# Editing a nanobody against an ArsR family regulator

The target is an ArsR family transcriptional regulator from Cellulosilyticum, possibly just one domain of it.

Target sequence: MQMRDVRNLIVELTNSEKDFLIYILDKLIKAKGYKLIVLRDQLVKLGYADKTIRNVIRLLAVAEIIKHHSTGRKQELISVCGIASFYNLIKELGVR

Starting nanobody, numbered sequentially along the chain: EVQLVESGGGLVQAGGSLRLSCVASGITISDNSLAWYRQPPGNERDWVATIVQDLTFYADSVKGRFTVSRDNAKNTLYLQMNSLEPEDTATYYCWDQDNGIWGQGTLVTVSS

Co-folded model of the target and the binder:
Amino acid sequence: MQMRDVRNLIVELTNSEKDFLIYILDKLIKAKGYKLIVLRDQLVKLGYADKTIRNVIRLLAVAEIIKHHSTGRKQELISVCGIASFYNLIKELGVR
Amino acid sequence: EVQLVESGGGLVQAGGSLRLSCVASGITISDNSLAWYRQPPGNERDWVATIVQDLTFYADSVKGRFTVSRDNAKNTLYLQMNSLEPEDTATYYCWDQDNGIWGQGTLVTVSS
């Protein structure tokens, strides 16, 4: 994934989607093996809209930044597969 | 009891500055993902800024004018708002994204 492609992904996001993207990227960086089980009902209880969660996960998967597998009942297994694009996305979203 | 309490809102003229505070009690917010949201009158809450570890992120509409920060010793999240515009008029909320806790909000009114 080129830097230009990452910028295009960010331009299409709503503000709520950008905020969730920042949240999930932070959890992926901290996760062992860059793997995370996403429980969408729990994220909704934290305050995220279910549509926001689904849209961001799908966009990251389409962009080949993560691999995504739905295990049913609003449970998503995600793992980073495009590590360069992953870090480029973090950089483009904000300042370190 | 777990609470986030915002303060520092008020009436300010366009071009002015305000600093908002969000004090946590009953939890420690160090190292948490923390955000500011705002709700303009008659609209939905909208994202303003997020701080994660030592990284800060901003909505395009506030980038360069607002600065999010925290003071772990005071268990407090801040939003420094400069060059305020009438479009910044909103109730501002802090949010601990790791614990799912919102503050009650503080009203900012920016007049022409």

The structures here are computed, and every binding outcome is a prediction drawn from those models rather than a measurement.

## 1. Leu55 to Phe and Phe57 to Leu

With Leu55 to Phe and Phe57 to Leu, the mutant ranked far below the parent, here the starting design, in predicted binding. In the parent's CDR2, Leu55 lay against target Arg96, and Phe57 against target Ile22, Leu93 and Gly94. Moving the aromatic ring from one site to the other may have spoiled both fits, but the mutant could not be placed reliably on the target, so its contacts were unknown.

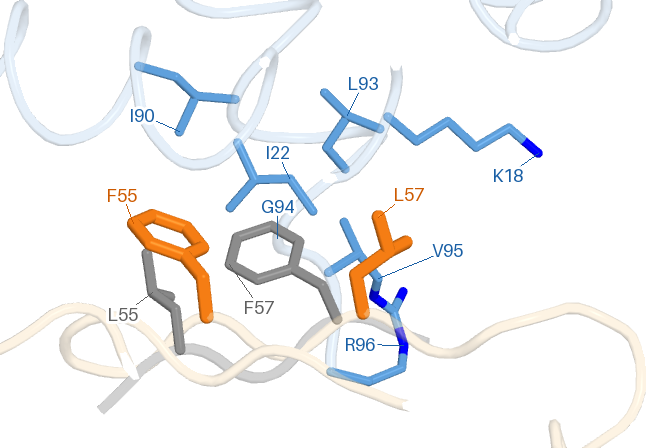
Leu55 to Phe and Phe57 to Leu near target Ile22, Leu93, Gly94 and Arg96, with old side chains gray, new ones orange and target residues blue. In every panel, a dashed line is a polar contact in that particular model; the text counts only contacts that most of the models share.

## 2. Gln53 to Gly and Asp98 to Asn

With Gln53 to Gly and Asp98 to Asn in place, the nanobody was predicted to bind much worse. Gln53 in CDR2 had rested on target Lys30, and Asp98 in CDR3 had formed a salt bridge with target Lys27. Glycine removes the first side chain and asparagine neutralizes the second. Either loss could explain why no dependable complex emerged.

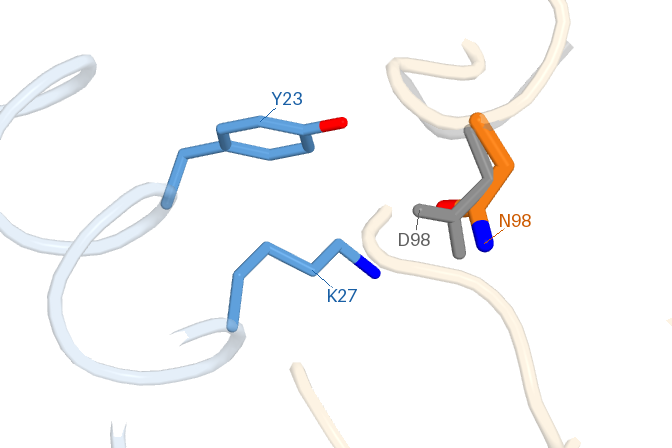
Asp98 to Asn, laid onto the parent's pose near target Tyr23 and Lys27.

## 3. Ala35 to Glu

The predicted binding outlook for Ala35 to Glu was strongly negative. This small CDR1 residue had only grazed target Asp19, which accepted hydrogen bonds from the binder's Tyr37, Trp47, Thr50 and Gln97. The mutant's placement was uncertain, but a larger, negatively charged side chain would probably repel Asp19 and crowd those partners.

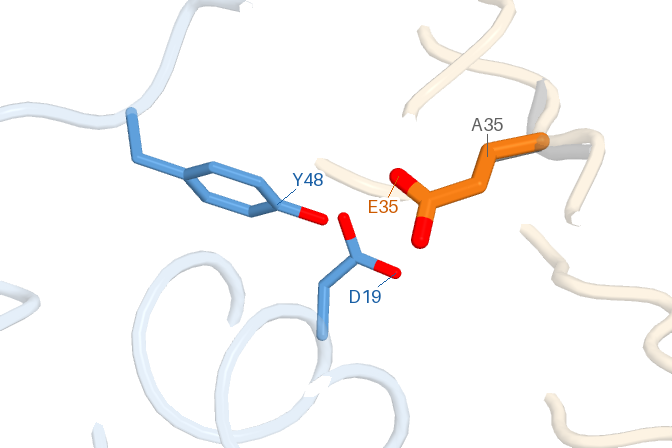
Ala35 to Glu, laid onto the parent's pose near target Asp19 and Tyr48.

## 4. Leu55 to Ile and Asp98 to Val

The mutant carrying Leu55 to Ile and Asp98 to Val was expected to bind far less strongly than the parent. Isoleucine branches closer to the backbone than leucine, which could alter the fit against target Arg96, and valine cannot form a salt bridge with target Lys27. With no trustworthy model of the complex, the two effects could not be separated.

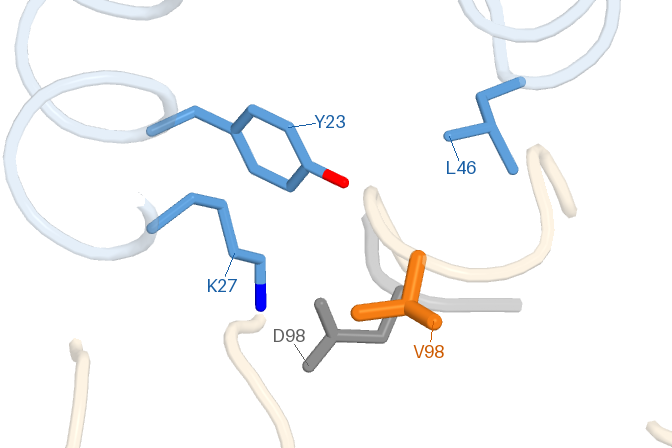
Asp98 to Val, laid onto the parent's pose near target Tyr23, Lys27 and Leu46.

## 5. Gln97 to His and Asp98 to Asn

With Gln97 to His and Asp98 to Asn, predicted binding fell far below the parent's. Gln97 in CDR3 had hydrogen-bonded to target Asp19 and Tyr48 while leaning on Tyr23. Histidine can also form hydrogen bonds, but its rigid ring may not reach the same partners. The charge facing target Lys27 was removed too, and the binding geometry was left unresolved.

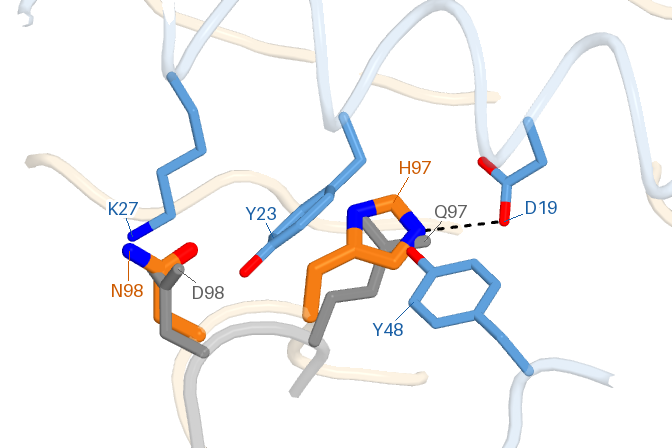
Gln97 to His and Asp98 to Asn near target Asp19, Tyr23, Lys27 and Tyr48.

## 6. Thr50 to Ile and Asp54 to Pro

Once Thr50 to Ile and Asp54 to Pro were made, the nanobody was predicted to bind much worse. Isoleucine lacks the hydroxyl through which Thr50 had bonded to target Asp19. Asp54 had only brushed target Arg96, but proline restricts the backbone and might have bent CDR2 near Thr56, whose backbone paired with that of target Val95. No reliable complex was available to test either idea.

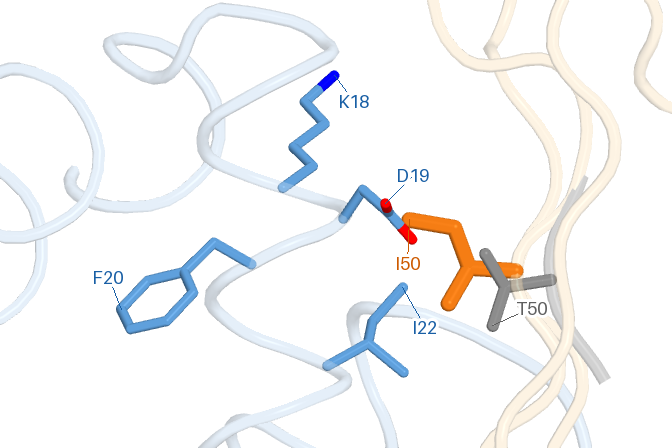
Thr50 to Ile, laid onto the parent's pose near target Asp19 and Ile22.

## 7. Gln97 to Ala and Gly100 to Phe

For Gln97 to Ala with Gly100 to Phe, the computed outlook was sharply unfavorable. Alanine cannot supply Gln97's hydrogen bonds to target Asp19 and Tyr48. Gly100, also in CDR3, had made slight contact with target Leu46. A phenyl ring might suit that hydrophobic neighbor, but it either fitted poorly or could not offset the other edit, and the mutant found no convincing position.

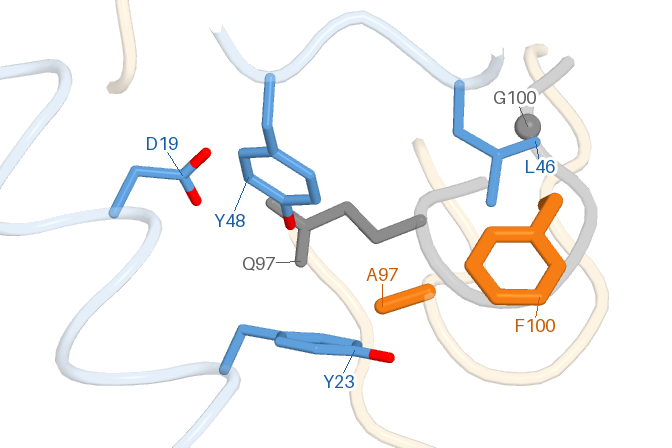
Gln97 to Ala and Gly100 to Phe near target Asp19, Tyr23, Leu46 and Tyr48.

## 8. Phe57 to Leu

The mutant with Phe57 to Leu alone was predicted to bind far more weakly than the parent, and it could not be placed reliably. Leucine is hydrophobic too, so the size and flat shape of the ring probably mattered for covering target Ile22, Leu93 and Gly94. This edit could by itself account for the first mutant's result, leaving the effect of Phe55 unknown.

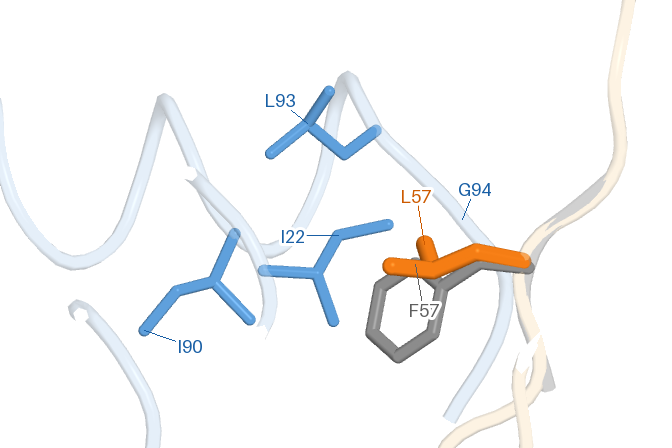
Phe57 to Leu, laid onto the parent's pose near target Ile22, Ile90, Leu93 and Gly94.

## 9. Phe57 to Tyr and Asn99 to Phe

With Phe57 to Tyr and Asn99 to Phe, the mutant ranked far beneath the parent as a predicted binder. Tyrosine keeps the ring but adds a hydroxyl, which may be hard to accommodate beside target Ile22 and Leu93. In CDR3, a bulky ring replaced Asn99, which had scarcely reached target Leu46. The modeled complex was too uncertain to implicate either edit.

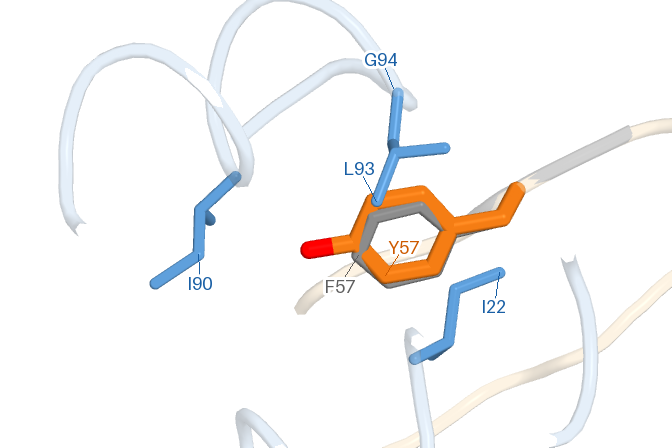
Phe57 to Tyr, laid onto the parent's pose near target Ile22, Ile90, Leu93 and Gly94.

## 10. Val52 to Tyr

With Val52 to Tyr in place, binding was expected to be much worse. Val52 in CDR2 had sat against Asp26 on a target helix. Tyrosine is far larger and ends in a rigid ring, so crowding against that helix is a reasonable inference, although the mutant gave no dependable arrangement to inspect.

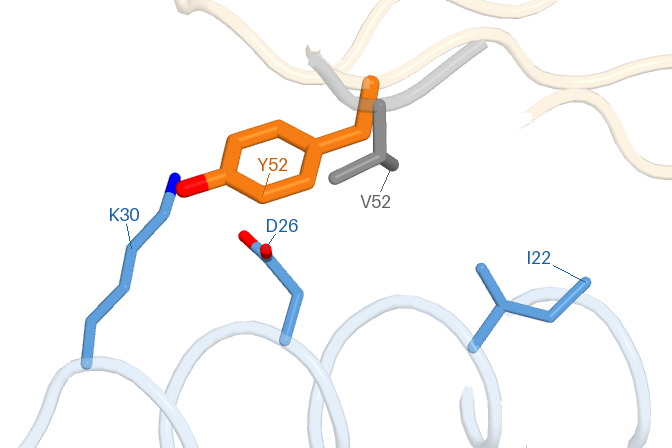
Val52 to Tyr, laid onto the parent's pose near target Ile22, Asp26 and Lys30.

## 11. Val52 to Leu and Gly100 to Glu

The predicted outlook for Val52 to Leu with Gly100 to Glu was strongly positive, and this mutant became the parent. Leu52 kept the contact with target Asp26, while Glu100 lay against target Leu46, which glycine had hardly reached, presumably using its methylene groups.

The nanobody also shifted on the target. Binder Ser33 gained a hydrogen bond to target Lys30, binder Gln97 gained one to Asp26, and binder Thr50 settled against Ile22. Hydrogen bonds were lost from binder Asp46 to target Asn15, and from binder Trp47 and Thr50 to target Asp19. The benefit may have come from this overall reseating, and neither edit could be credited alone.

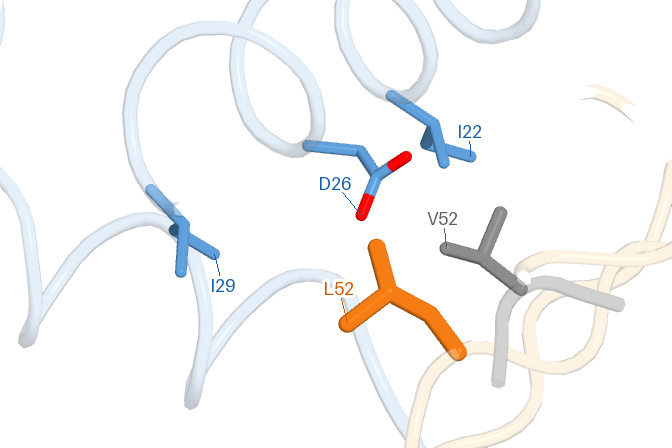
Val52 to Leu near target Ile22, Asp26 and Ile29.

## 12. Thr50 to Leu and Phe57 to Arg

The mutant combining Thr50 to Leu and Phe57 to Arg was predicted to bind far less strongly than the new parent. Both original residues had touched target Ile22, with Phe57 also covering Leu93 and Gly94. Arginine would bring a charge onto this nonpolar patch, and the larger leucine might crowd it. These remained inferences, since no credible complex emerged.

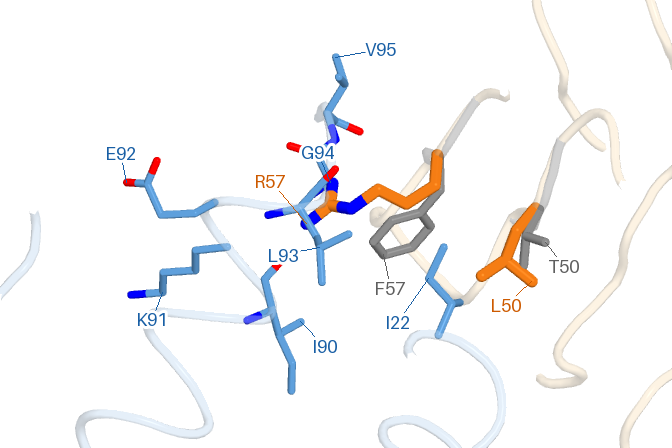
Thr50 to Leu and Phe57 to Arg, laid onto the parent's pose near target Ile22, Leu93 and Gly94.

## 13. Gln53 to Leu and Glu100 to Met

With Gln53 to Leu and Glu100 to Met, the mutant ranked above the parent in predicted binding, and both edits were carried forward. Leu53 only skimmed target Ile29, as Gln53 had in the parent, and Met100 took over the contact with target Leu46. The partners were unchanged, so the gain may reflect a better chemical match: each edit put a nonpolar side chain beside a nonpolar target residue. Their separate shares were unknown.

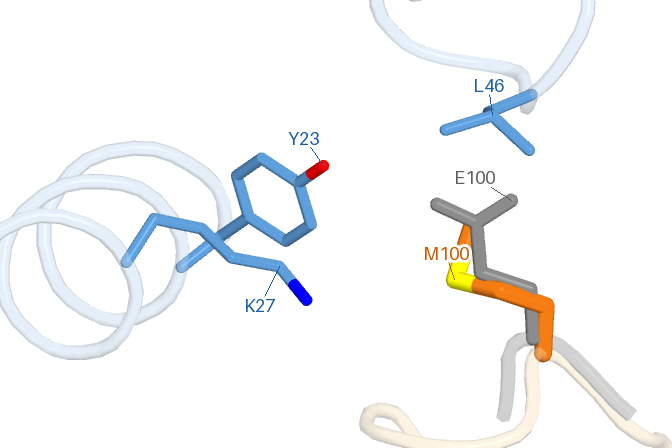
Glu100 to Met near target Tyr23, Lys27 and Leu46.

## 14. Leu55 to Tyr and Phe57 to Leu

Given Leu55 to Tyr and Phe57 to Leu, the nanobody was expected to bind much worse. Leu55 had by now nestled against target Ile90, Gly94 and Arg96, where tyrosine might be too bulky. However, removing the ring that covered target Ile22, Leu93 and Gly94 had already been very costly alone, so this mutant, whose placement was unreliable, said little about Tyr55.

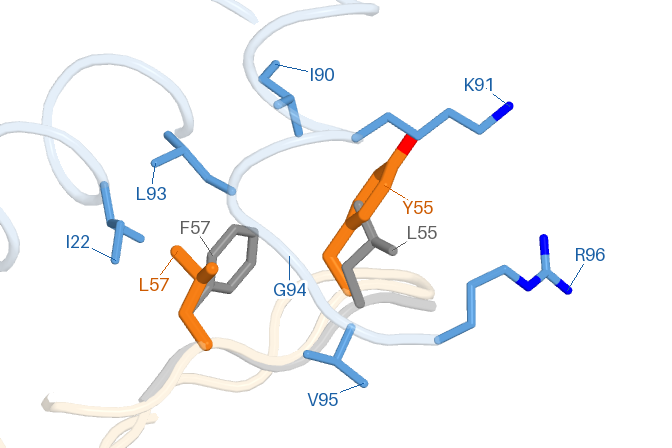
Leu55 to Tyr and Phe57 to Leu, laid onto the parent's pose near target Ile22, Ile90, Gly94 and Arg96.

## 15. Leu52 to Arg

The computed binding outlook for Leu52 to Arg was strongly negative. Leu52 had rested on target Asp26, which might seem a natural partner for arginine, yet no convincing complex formed in the model. The long side chain may have lacked room, or been repelled by target Lys30. Together with the tyrosine result, this suggested a site suited to compact aliphatic residues.

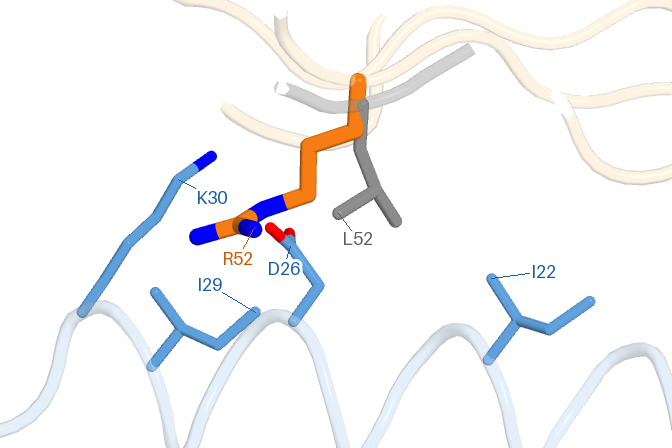
Leu52 to Arg, laid onto the parent's pose near target Ile22, Asp26, Ile29 and Lys30.

## 16. Leu55 to Gly

The Leu55 to Gly mutant was predicted to bind far more weakly than the parent, and its position was uncertain. Glycine removes the side chain that had met target Ile90, Gly94 and Arg96. It also loosens the backbone next to Thr56, possibly weakening that residue's pairing with target Val95. As a lone edit, it showed that position 55 mattered in its own right.

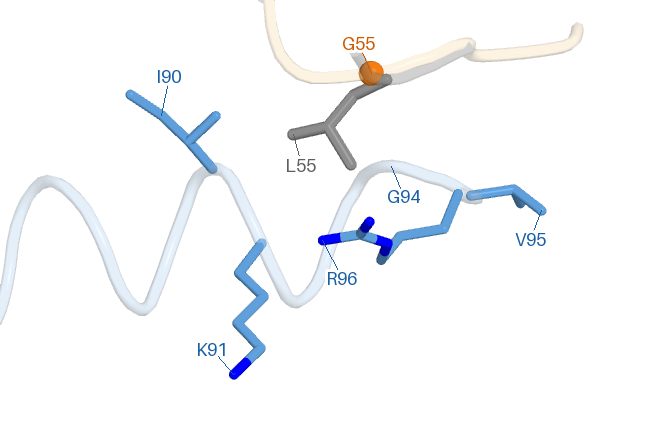
Leu55 to Gly, laid onto the parent's pose near target Ile90, Gly94, Val95 and Arg96.

## 17. Asn32 to His

With Asn32 to His, the mutant ranked above the parent as a predicted binder, and the edit was kept. Asn32 in CDR1 had made no consistent target contact, and His32 made only a glancing one with target Lys30. Elsewhere, binder Gln97 gained a backbone hydrogen bond to target Lys27. Histidine's own contact hardly explained the gain, so the effect may have been indirect.

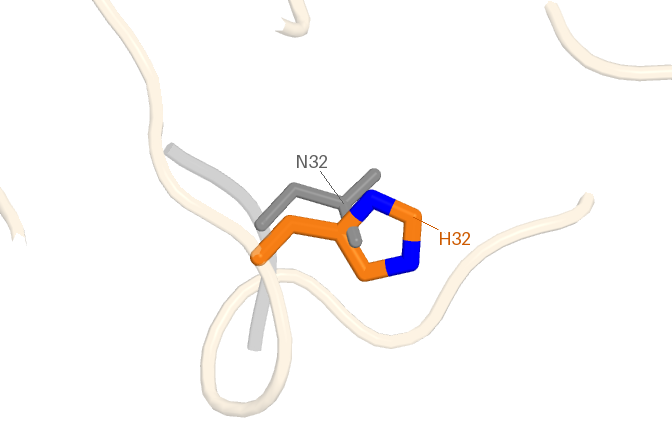
Asn32 to His, with no target residue close enough to be drawn.

## What this target wants from a binder

The best design was mutant 17, which carried Asn32 to His, Val52 to Leu, Gln53 to Leu and Gly100 to Met (by way of Glu). It had a confidently modeled interface and ranked far above the start in predicted binding.

Final sequence: EVQLVESGGGLVQAGGSLRLSCVASGITISDHSLAWYRQPPGNERDWVATILLDLTFYADSVKGRFTVSRDNAKNTLYLQMNSLEPEDTATYYCWDQDNMIWGQGTLVTVSS

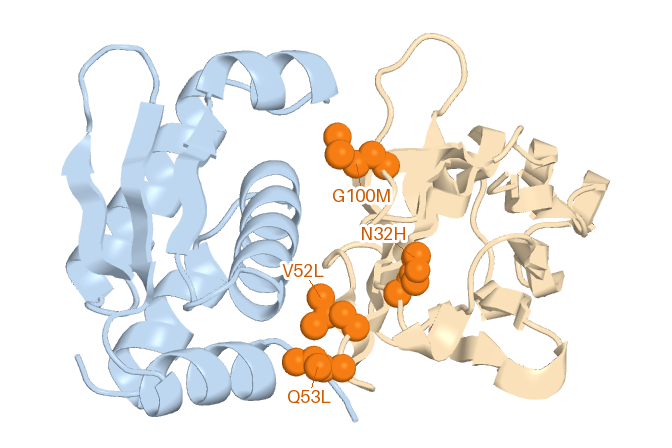
The final complex, with the target pale blue, the binder pale orange and side chains that differ from the start as orange spheres.

The predictions favor a hydrophobic CDR2. Its best-supported residues were Phe57, over target Ile22, Leu93 and Gly94, and Leu55, against target Ile90, Lys91, Gly94 and Arg96. Between them, Thr56 paired with the backbone of target Val95. Binder Leu52 against target Asp26, Leu53 against Ile29 and Met100 against Leu46 were also favored, though each arrived in a double edit.

Polar contacts completed the final model. Binder Ser33 hydrogen-bonded to target Asp26 and Lys30, binder Gln97 to Asp26 and Lys27, and binder Asp98 now formed its salt bridge with Lys30. Every mutant that replaced Gln97 or Asp98 fared badly, but always alongside another edit. The unedited framework contributed hydrogen bonds from Tyr37 to target Asp19 and from Asp46 to target Asn15, a salt bridge from Asp60 to target Lys18, and Trp47 spread across target Lys18, Asp19 and Ile22.

The predictions argue most directly against glutamate at binder position 35 beside target Asp19, tyrosine or arginine at 52, glycine at 55 and leucine at 57. Overall, they favor keeping the ring at 57 and the polar network while adding moderately sized nonpolar side chains around them.